Client: I have a nucleotidyltransferase domain-containing protein from Actinomycetota and an 84-residue minibinder.

Target: MAQASALDTTSLSELERRVVSRFAETVQDELGADLHGAWLYGSRARGEPRKEESDVDLLVITRAGTDHRQRLYRLLDDVAMAEGASPPFFSVHVHDETWLAQRGEIRSFYIAEVDRDKVVLAGEP

Starting binder: FPRLGLNEEQIDFLLVKMHQMVPYLGYSTSGFTDEQMKNALREAMNGADSFEEVARALKRLFSSFSDESIRRLAAHLVRQARKL

This is the structural model for those sequences.
């Protein structure tokens, strides 16, 4: 989607970029209308130098109803392995729009970090 | 060292991370059930008052892993848990 230009400000390695891009494309394809957004956040989104064993942090927000957590955990693991990357260092959290709205209402520190830093990989901001 | 107070969905997430990190360290999870690993995670994340106690809880299950591997697993899981 907007991946080449959007990712230019990130500190993703080429391998990490392949994992993230393939994951985001597959999430969009499989979830379709159920997808609100898939976002990169954390140190990679901020463009910070990579540290040994630091994570690539992803958040997927889905429309309410279907629980996609286990499916997406496995998808990310499979994509990382398929690209020759190290699965432990890719993390995705999966929540629905209701959760997102609630976290905004209570001014969650986690959501503040995401909103500050996110790079949209698929779907909406 | 704060107790993290993780609920069962968060423990399930850490189980995924354990299944990823154990092979990365050169070991296998095939000799352990998911419930055994979740019990170790509950003890480690919700019961421990120090990093050393986290490592000890993990060592009780993964007694054949090297001390260095246990510490790396513990550090990884603590980092992951703090994001939850």
């Amino acid at each position: 989607m907007a991946q080449a230009s959007a990712l230019d400000t990130t500190s993703l390695s080429e391998l990490e970029r392949r994992v993230v891009s393939r994951f985001a494309e597959t999430v969009q394809d499989e979830l379709g209308a159920d997808l609100h957004g898939a976002w990169l956040y954390g140190s990679r989104a901020r463009g910070e130098p990579r540290k040994e064993e630091s994570d690539v942090d992803l958040l997927v927000i889905t429309r309410a109803g279907t629980d996609h957590r286990q499916r997406l955990y496995r998808l990310l693991d499979d994509v990382a392995m398929a690209e020759g990357a190290s699965p432990p260092f890719f993390s995705v959290h999966v929540h629905d729009e209701t959760w997102l709205a609630q976290r905004g209402e209570i001014r969650s520190f986690y959501i503040a970090e995401v909103d500050r830093d996110k790079v949209v990989l698929a779907g909406e901001p | 060292f704060p107790r993290l107070g993780l609920n069962e969905e968060q423990i399930d997430f850490l189980l995924v991370k354990m299944h990823q990190m154990v092979p990365y360290l050169g070991y296998s999870t095939s000799g352990f059930t998911d419930e055994q690993m979740k019990n170790a995670l509950r003890e480690a994340m919700n019961g421990a008052d120090s990093f050393e106690e986290v490592a000890r809880a993990l060592k009780r299950l993964f007694s054949s892993f090297s001390d260095e591997s246990i510490r790396r697993l513990a550090a990884h899981l603590v980092r992951q848990a703090r994001k939850l």

How does the binder sit?

Consultant: Its helix 1 lies along the target's Arg69, Tyr73 and the stretch from Ser86 to His93. Helix 4 meets target Pro88 and Phe89 and the acidic Glu53, Asp55 and Asp57. All structures here, and all judgments of stronger, weaker or unchanged binding, are computed rather than measured.

Client: Binder Phe1, in a loop, has no lasting target contact. Before I order F1E, does it hurt binding?

Consultant: No, it's predicted to be essentially neutral. Glutamate makes no lasting contact either, although binder Lys17 loses its hydrogen bond to target Ser91. The start remains the running best.

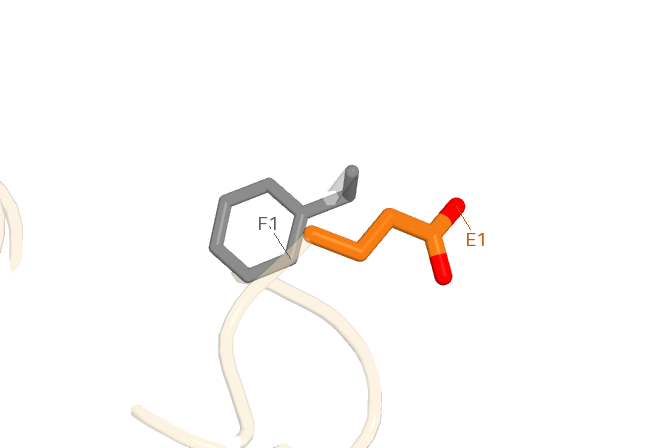
F1E, with no target residue near enough to draw; close-ups show old side chains gray, new ones orange and target residues blue. The close-ups each come from a single predicted structure, whose polar contacts are dashed; the description keeps to bonds found in a majority of the models.

Client: Binder Phe13 rests against target Tyr73 and His93, while binder Gln80 hydrogen-bonds to target Asp55 and Ser91. Is F13E+Q80Y beneficial, detrimental or neutral?

Consultant: Strongly detrimental, by prediction. The variant can't be placed reliably. Losing either the aromatic contact or the hydrogen bonds could be responsible.

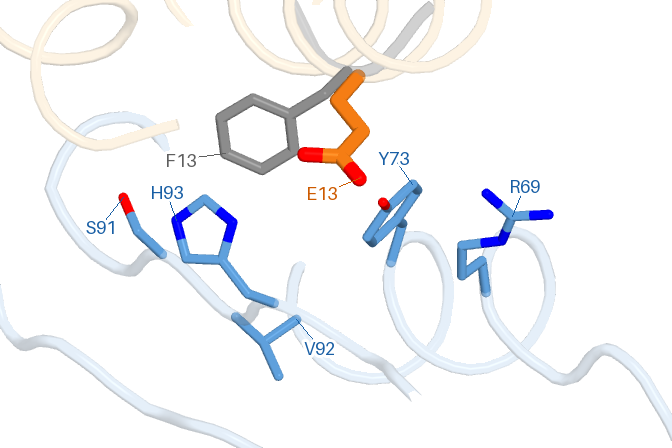
F13E overlaid on the earlier pose, near target Tyr73 and His93.

Client: Binder Tyr24 lies against target Ser86, Pro88 and Phe89. Can Y24V be regarded as beneficial?

Consultant: No, predicted binding is far worse, with no dependable placement. Valine probably can't cover that loop as a broad ring does.

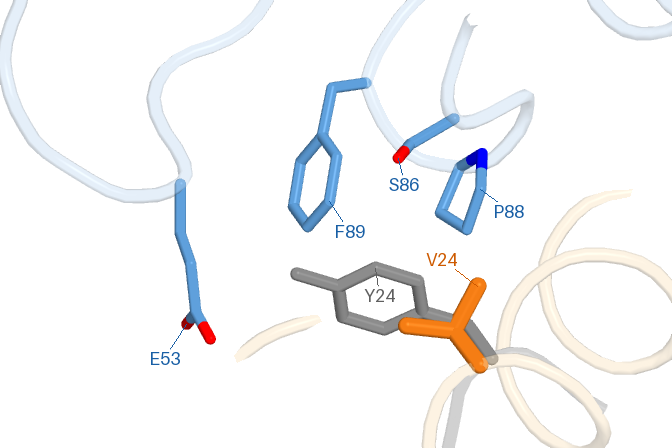
Y24V overlaid on the earlier pose, near target Ser86, Pro88 and Phe89.

Client: Back to binder Phe13, against target Tyr73 and His93. Rate F13I as positive, negative or null for affinity.

Consultant: Negative, the prediction says, and the binding arrangement is uncertain. Hydrophobicity alone seems insufficient; those target rings may need a flat partner.

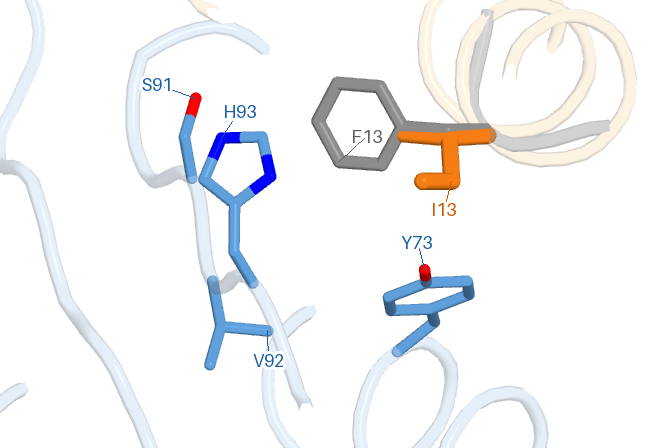
F13I overlaid on the earlier pose, near target Tyr73 and His93.

Client: Binder Gln20 touches target Pro88. Would ordering Q20I cost me binding?

Consultant: Yes, predicted binding suffers badly, and no trustworthy pose emerges. A branched, nonpolar side chain may fit poorly between the target's loop and its Asp77.

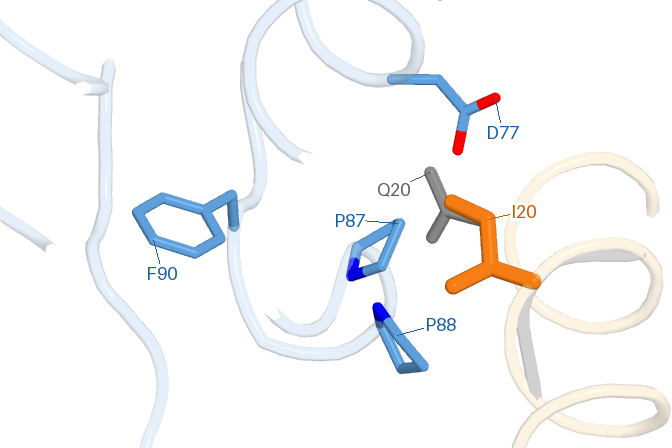
Q20I overlaid on the earlier pose, near target Asp77, Pro87 and Pro88.

Client: Binder Lys17 hydrogen-bonds to target Ser91 and the backbone of Pro88 and Phe90. Which label fits K17R?

Consultant: Detrimental, as modelled. Arginine keeps the backbone bonds but misses Ser91. Lysine's compact tip probably suits this cluster of oxygens better.

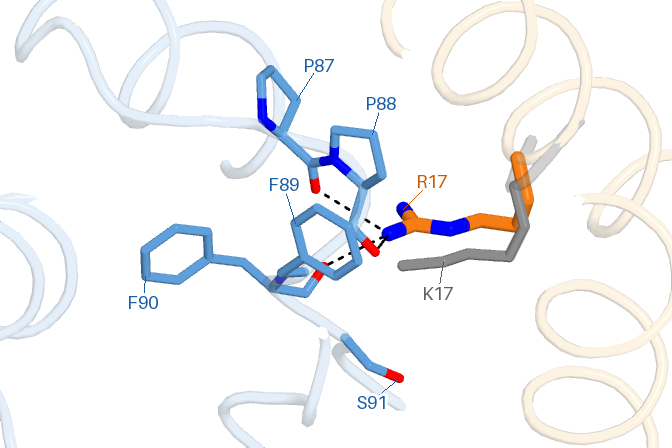
K17R beside target Pro88, Phe90 and Ser91.

Client: Binder Met21 also touches target Pro88. Does M21F count as beneficial?

Consultant: No, it is predicted to be detrimental, and its placement is doubtful. A rigid ring may crowd a spot that flexible methionine accommodates.

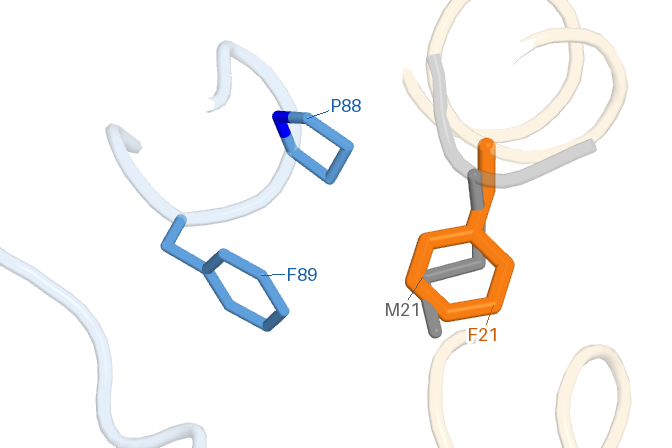
M21F beside target Pro88 and Phe89.

Client: How do you rate K17L, replacing the binder lysine that bonds to target Pro88, Phe90 and Ser91?

Consultant: Strongly negative for predicted affinity, without a reliable pose. Leucine's side chain can't donate hydrogen bonds, which likely leaves those oxygens unpartnered.

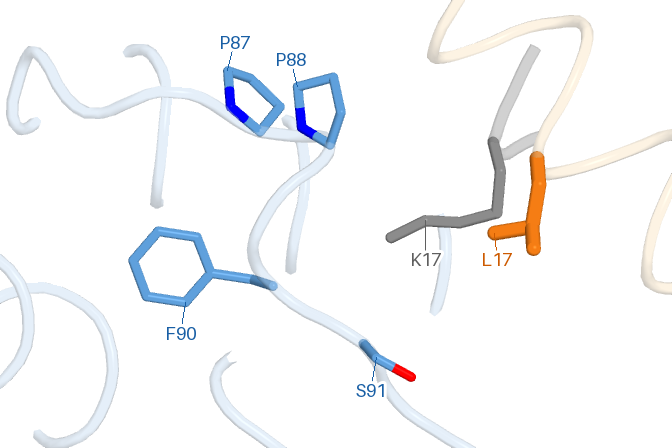
K17L beside target Pro88, Phe90 and Ser91.

Client: Before F13K goes on the order sheet, does changing the binder's contact with target Tyr73 and His93 this way hurt?

Consultant: Yes, severely in the prediction, which finds no convincing arrangement. Together with isoleucine, this suggests that the ring itself matters.

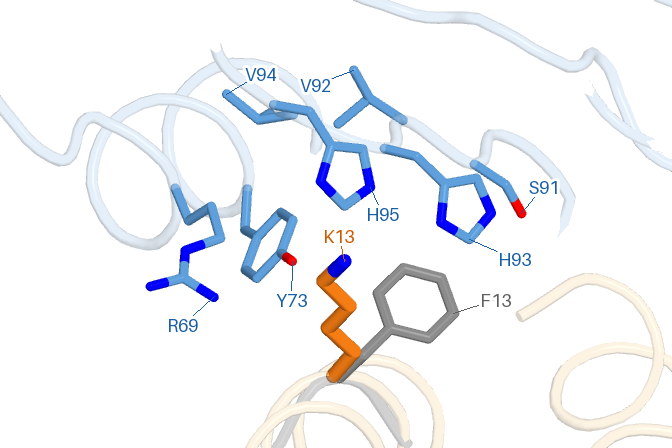
F13K overlaid on the earlier pose, near target Arg69, Tyr73 and His93.

Client: Binder Val16 touches target Tyr73. Choose a label for V16F.

Consultant: Beneficial, by a large predicted margin. Phenylalanine keeps Tyr73 and reaches target Arg74 and Asp77, while binder Lys83 settles against target Asp57. The ring probably covers helix surface that valine leaves open. This becomes the running best.

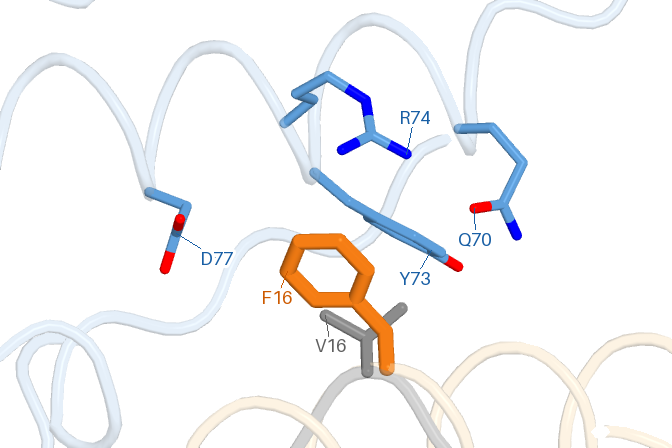
V16F beside target Tyr73, Arg74 and Asp77.

Client: On that background, is K17M beneficial, given the binder lysine's bonds to target Pro88, Phe90 and Ser91?

Consultant: No, computed binding falls sharply. Methionine holds no lasting contact, and a new salt bridge from binder Arg79 to target Asp55 doesn't compensate. Similar length apparently can't replace the charged tip.

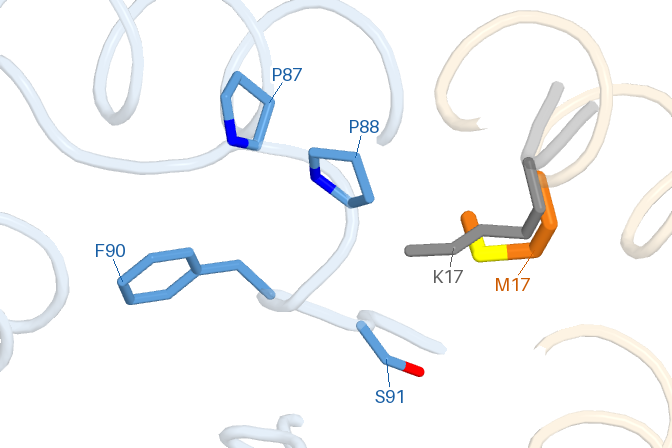
K17M beside target Pro88, Phe90 and Ser91.

Client: The binder's terminal Leu84 leans on target His93. Rate L84A.

Consultant: Null for predicted affinity, most likely. Alanine only grazes His93, so that contact seems dispensable. The running best keeps leucine.

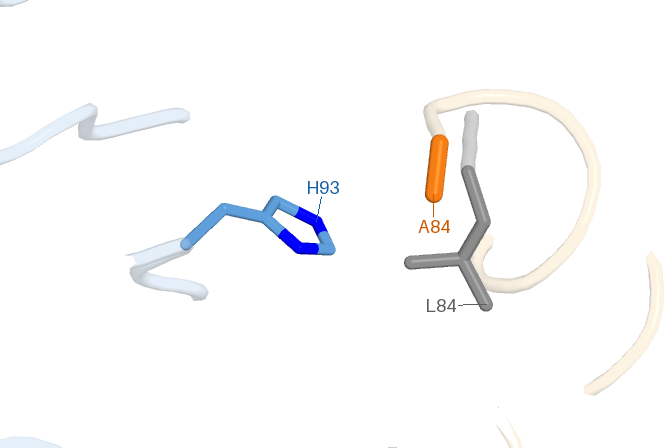
L84A beside target His93.

Client: Binder Lys83 forms salt bridges with target Asp55 and Asp57, and rests against the latter. If I order K83R, does binding suffer?

Consultant: Yes, it is expected to. Arginine bridges only to Asp57, although binder Arg79 gains a hydrogen bond to the target's Glu53 backbone. Lysine probably fits better between the two aspartates.

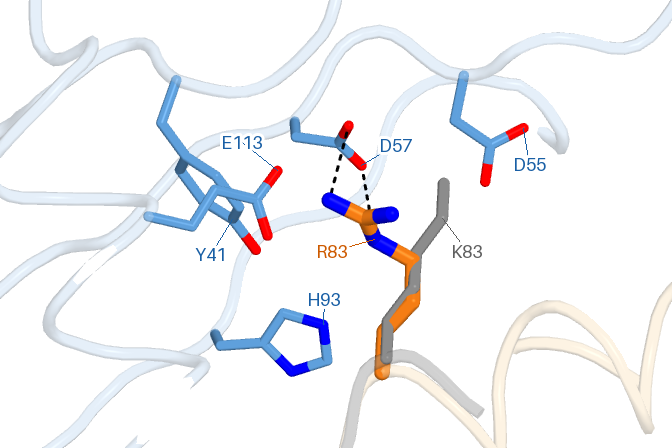
K83R beside target Asp55, Asp57 and His93.

Client: Binder Pro23, in helix 1, and Ser30, in a loop, have no lasting target contacts. Which label for P23R+S30A?

Consultant: Beneficial, by prediction. Arg23 forms a salt bridge with target Asp77 and lies against Met81, while Ala30 makes no lasting contact. Elsewhere, binder Tyr24 regains target Ser86, Lys83 fits less closely against target Asp57, and Leu84 leaves target His93. Arginine is the plausible cause, but neither mutation appears alone. Both join V16F in the running best.

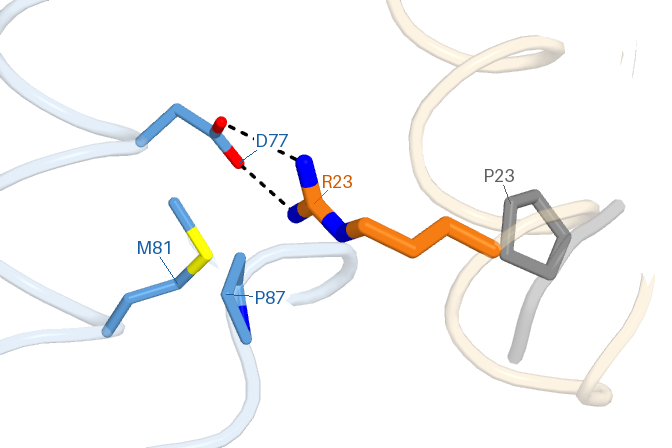
P23R beside target Asp77, Met81 and Pro87.

Client: With binder Tyr24 against target Ser86, Pro88 and Phe89, can Y24K be considered beneficial?

Consultant: No, it is heavily detrimental as modelled, with no secure placement. Lysine has length but, like valine, lacks the flat face this loop seems to favor.

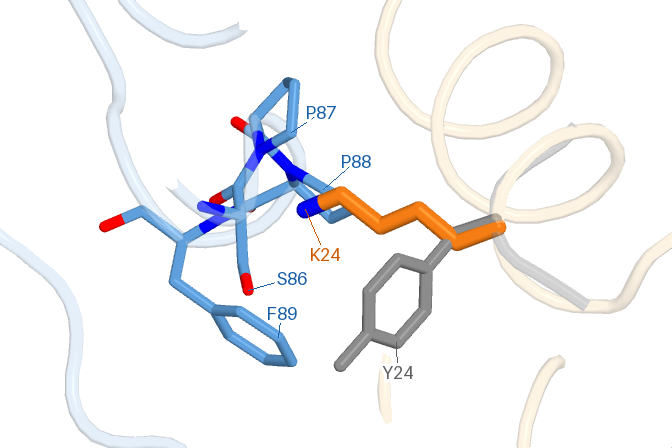
Y24K overlaid on the earlier pose, near target Ser86, Pro88 and Phe89.

Client: Binder Phe16 touches target Tyr73, Arg74 and Asp77, and binder Lys17 bonds to target Pro88, Phe90 and Ser91. Rate F16W+K17Q.

Consultant: Strongly negative, according to the prediction. Tryptophan keeps the same partners, but glutamine only brushes Pro88. Binder Gln20 trades a backbone hydrogen bond for simple contact with target Pro87, binder His76 loses target Phe89, and binder Arg79 switches from target Glu53 to Asp55. The other Lys17 replacements make K17Q the likelier cause, though tryptophan isn't cleared.

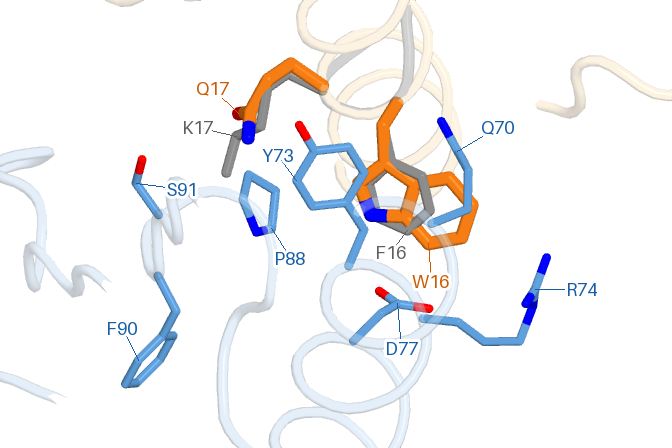
F16W+K17Q beside target Tyr73, Arg74, Asp77, Pro88, Phe90 and Ser91.

Client: Which design is best overall?

Consultant: V16F+P23R+S30A, which has a confidently modelled interface and is predicted to bind far better than the start.

Final binder: FPRLGLNEEQIDFLLFKMHQMVRYLGYSTAGFTDEQMKNALREAMNGADSFEEVARALKRLFSSFSDESIRRLAAHLVRQARKL

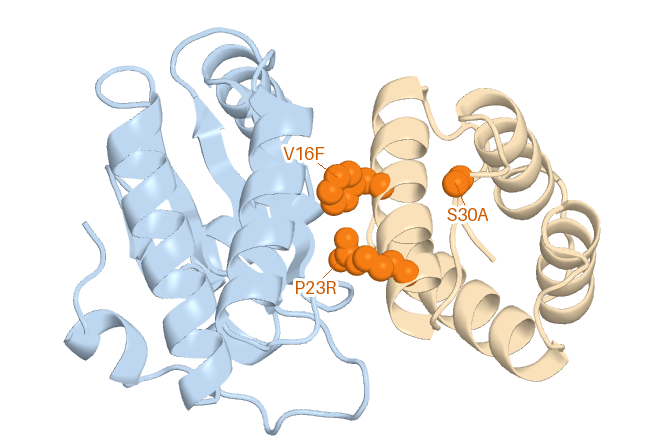
The final complex, with the target pale blue, the binder pale orange and side chains that differ from the start as orange spheres.

Client: So what does this target want from a binder?

Consultant: The predictions favor aromatic rings along binder helix 1: Phe13 against target Tyr73 and His93, Phe16 against Tyr73, Arg74 and Asp77, and Tyr24 over the Pro88 loop. They favor lysine specifically at binder position 17, for the target's backbone oxygens and Ser91, and at 83, for its two aspartates.

Binder Gln20, which now hydrogen-bonds to target Asp77 and the Pro87 backbone, and flexible Met21 are worth keeping. So is Arg23 opposite target Asp77, with Ala30 alongside it in the design. Binder positions 1 and 84 look tolerant. The predictions argue against removing the rings at 13 or 24, putting isoleucine at 20 or phenylalanine at 21, and replacing either lysine, even with arginine.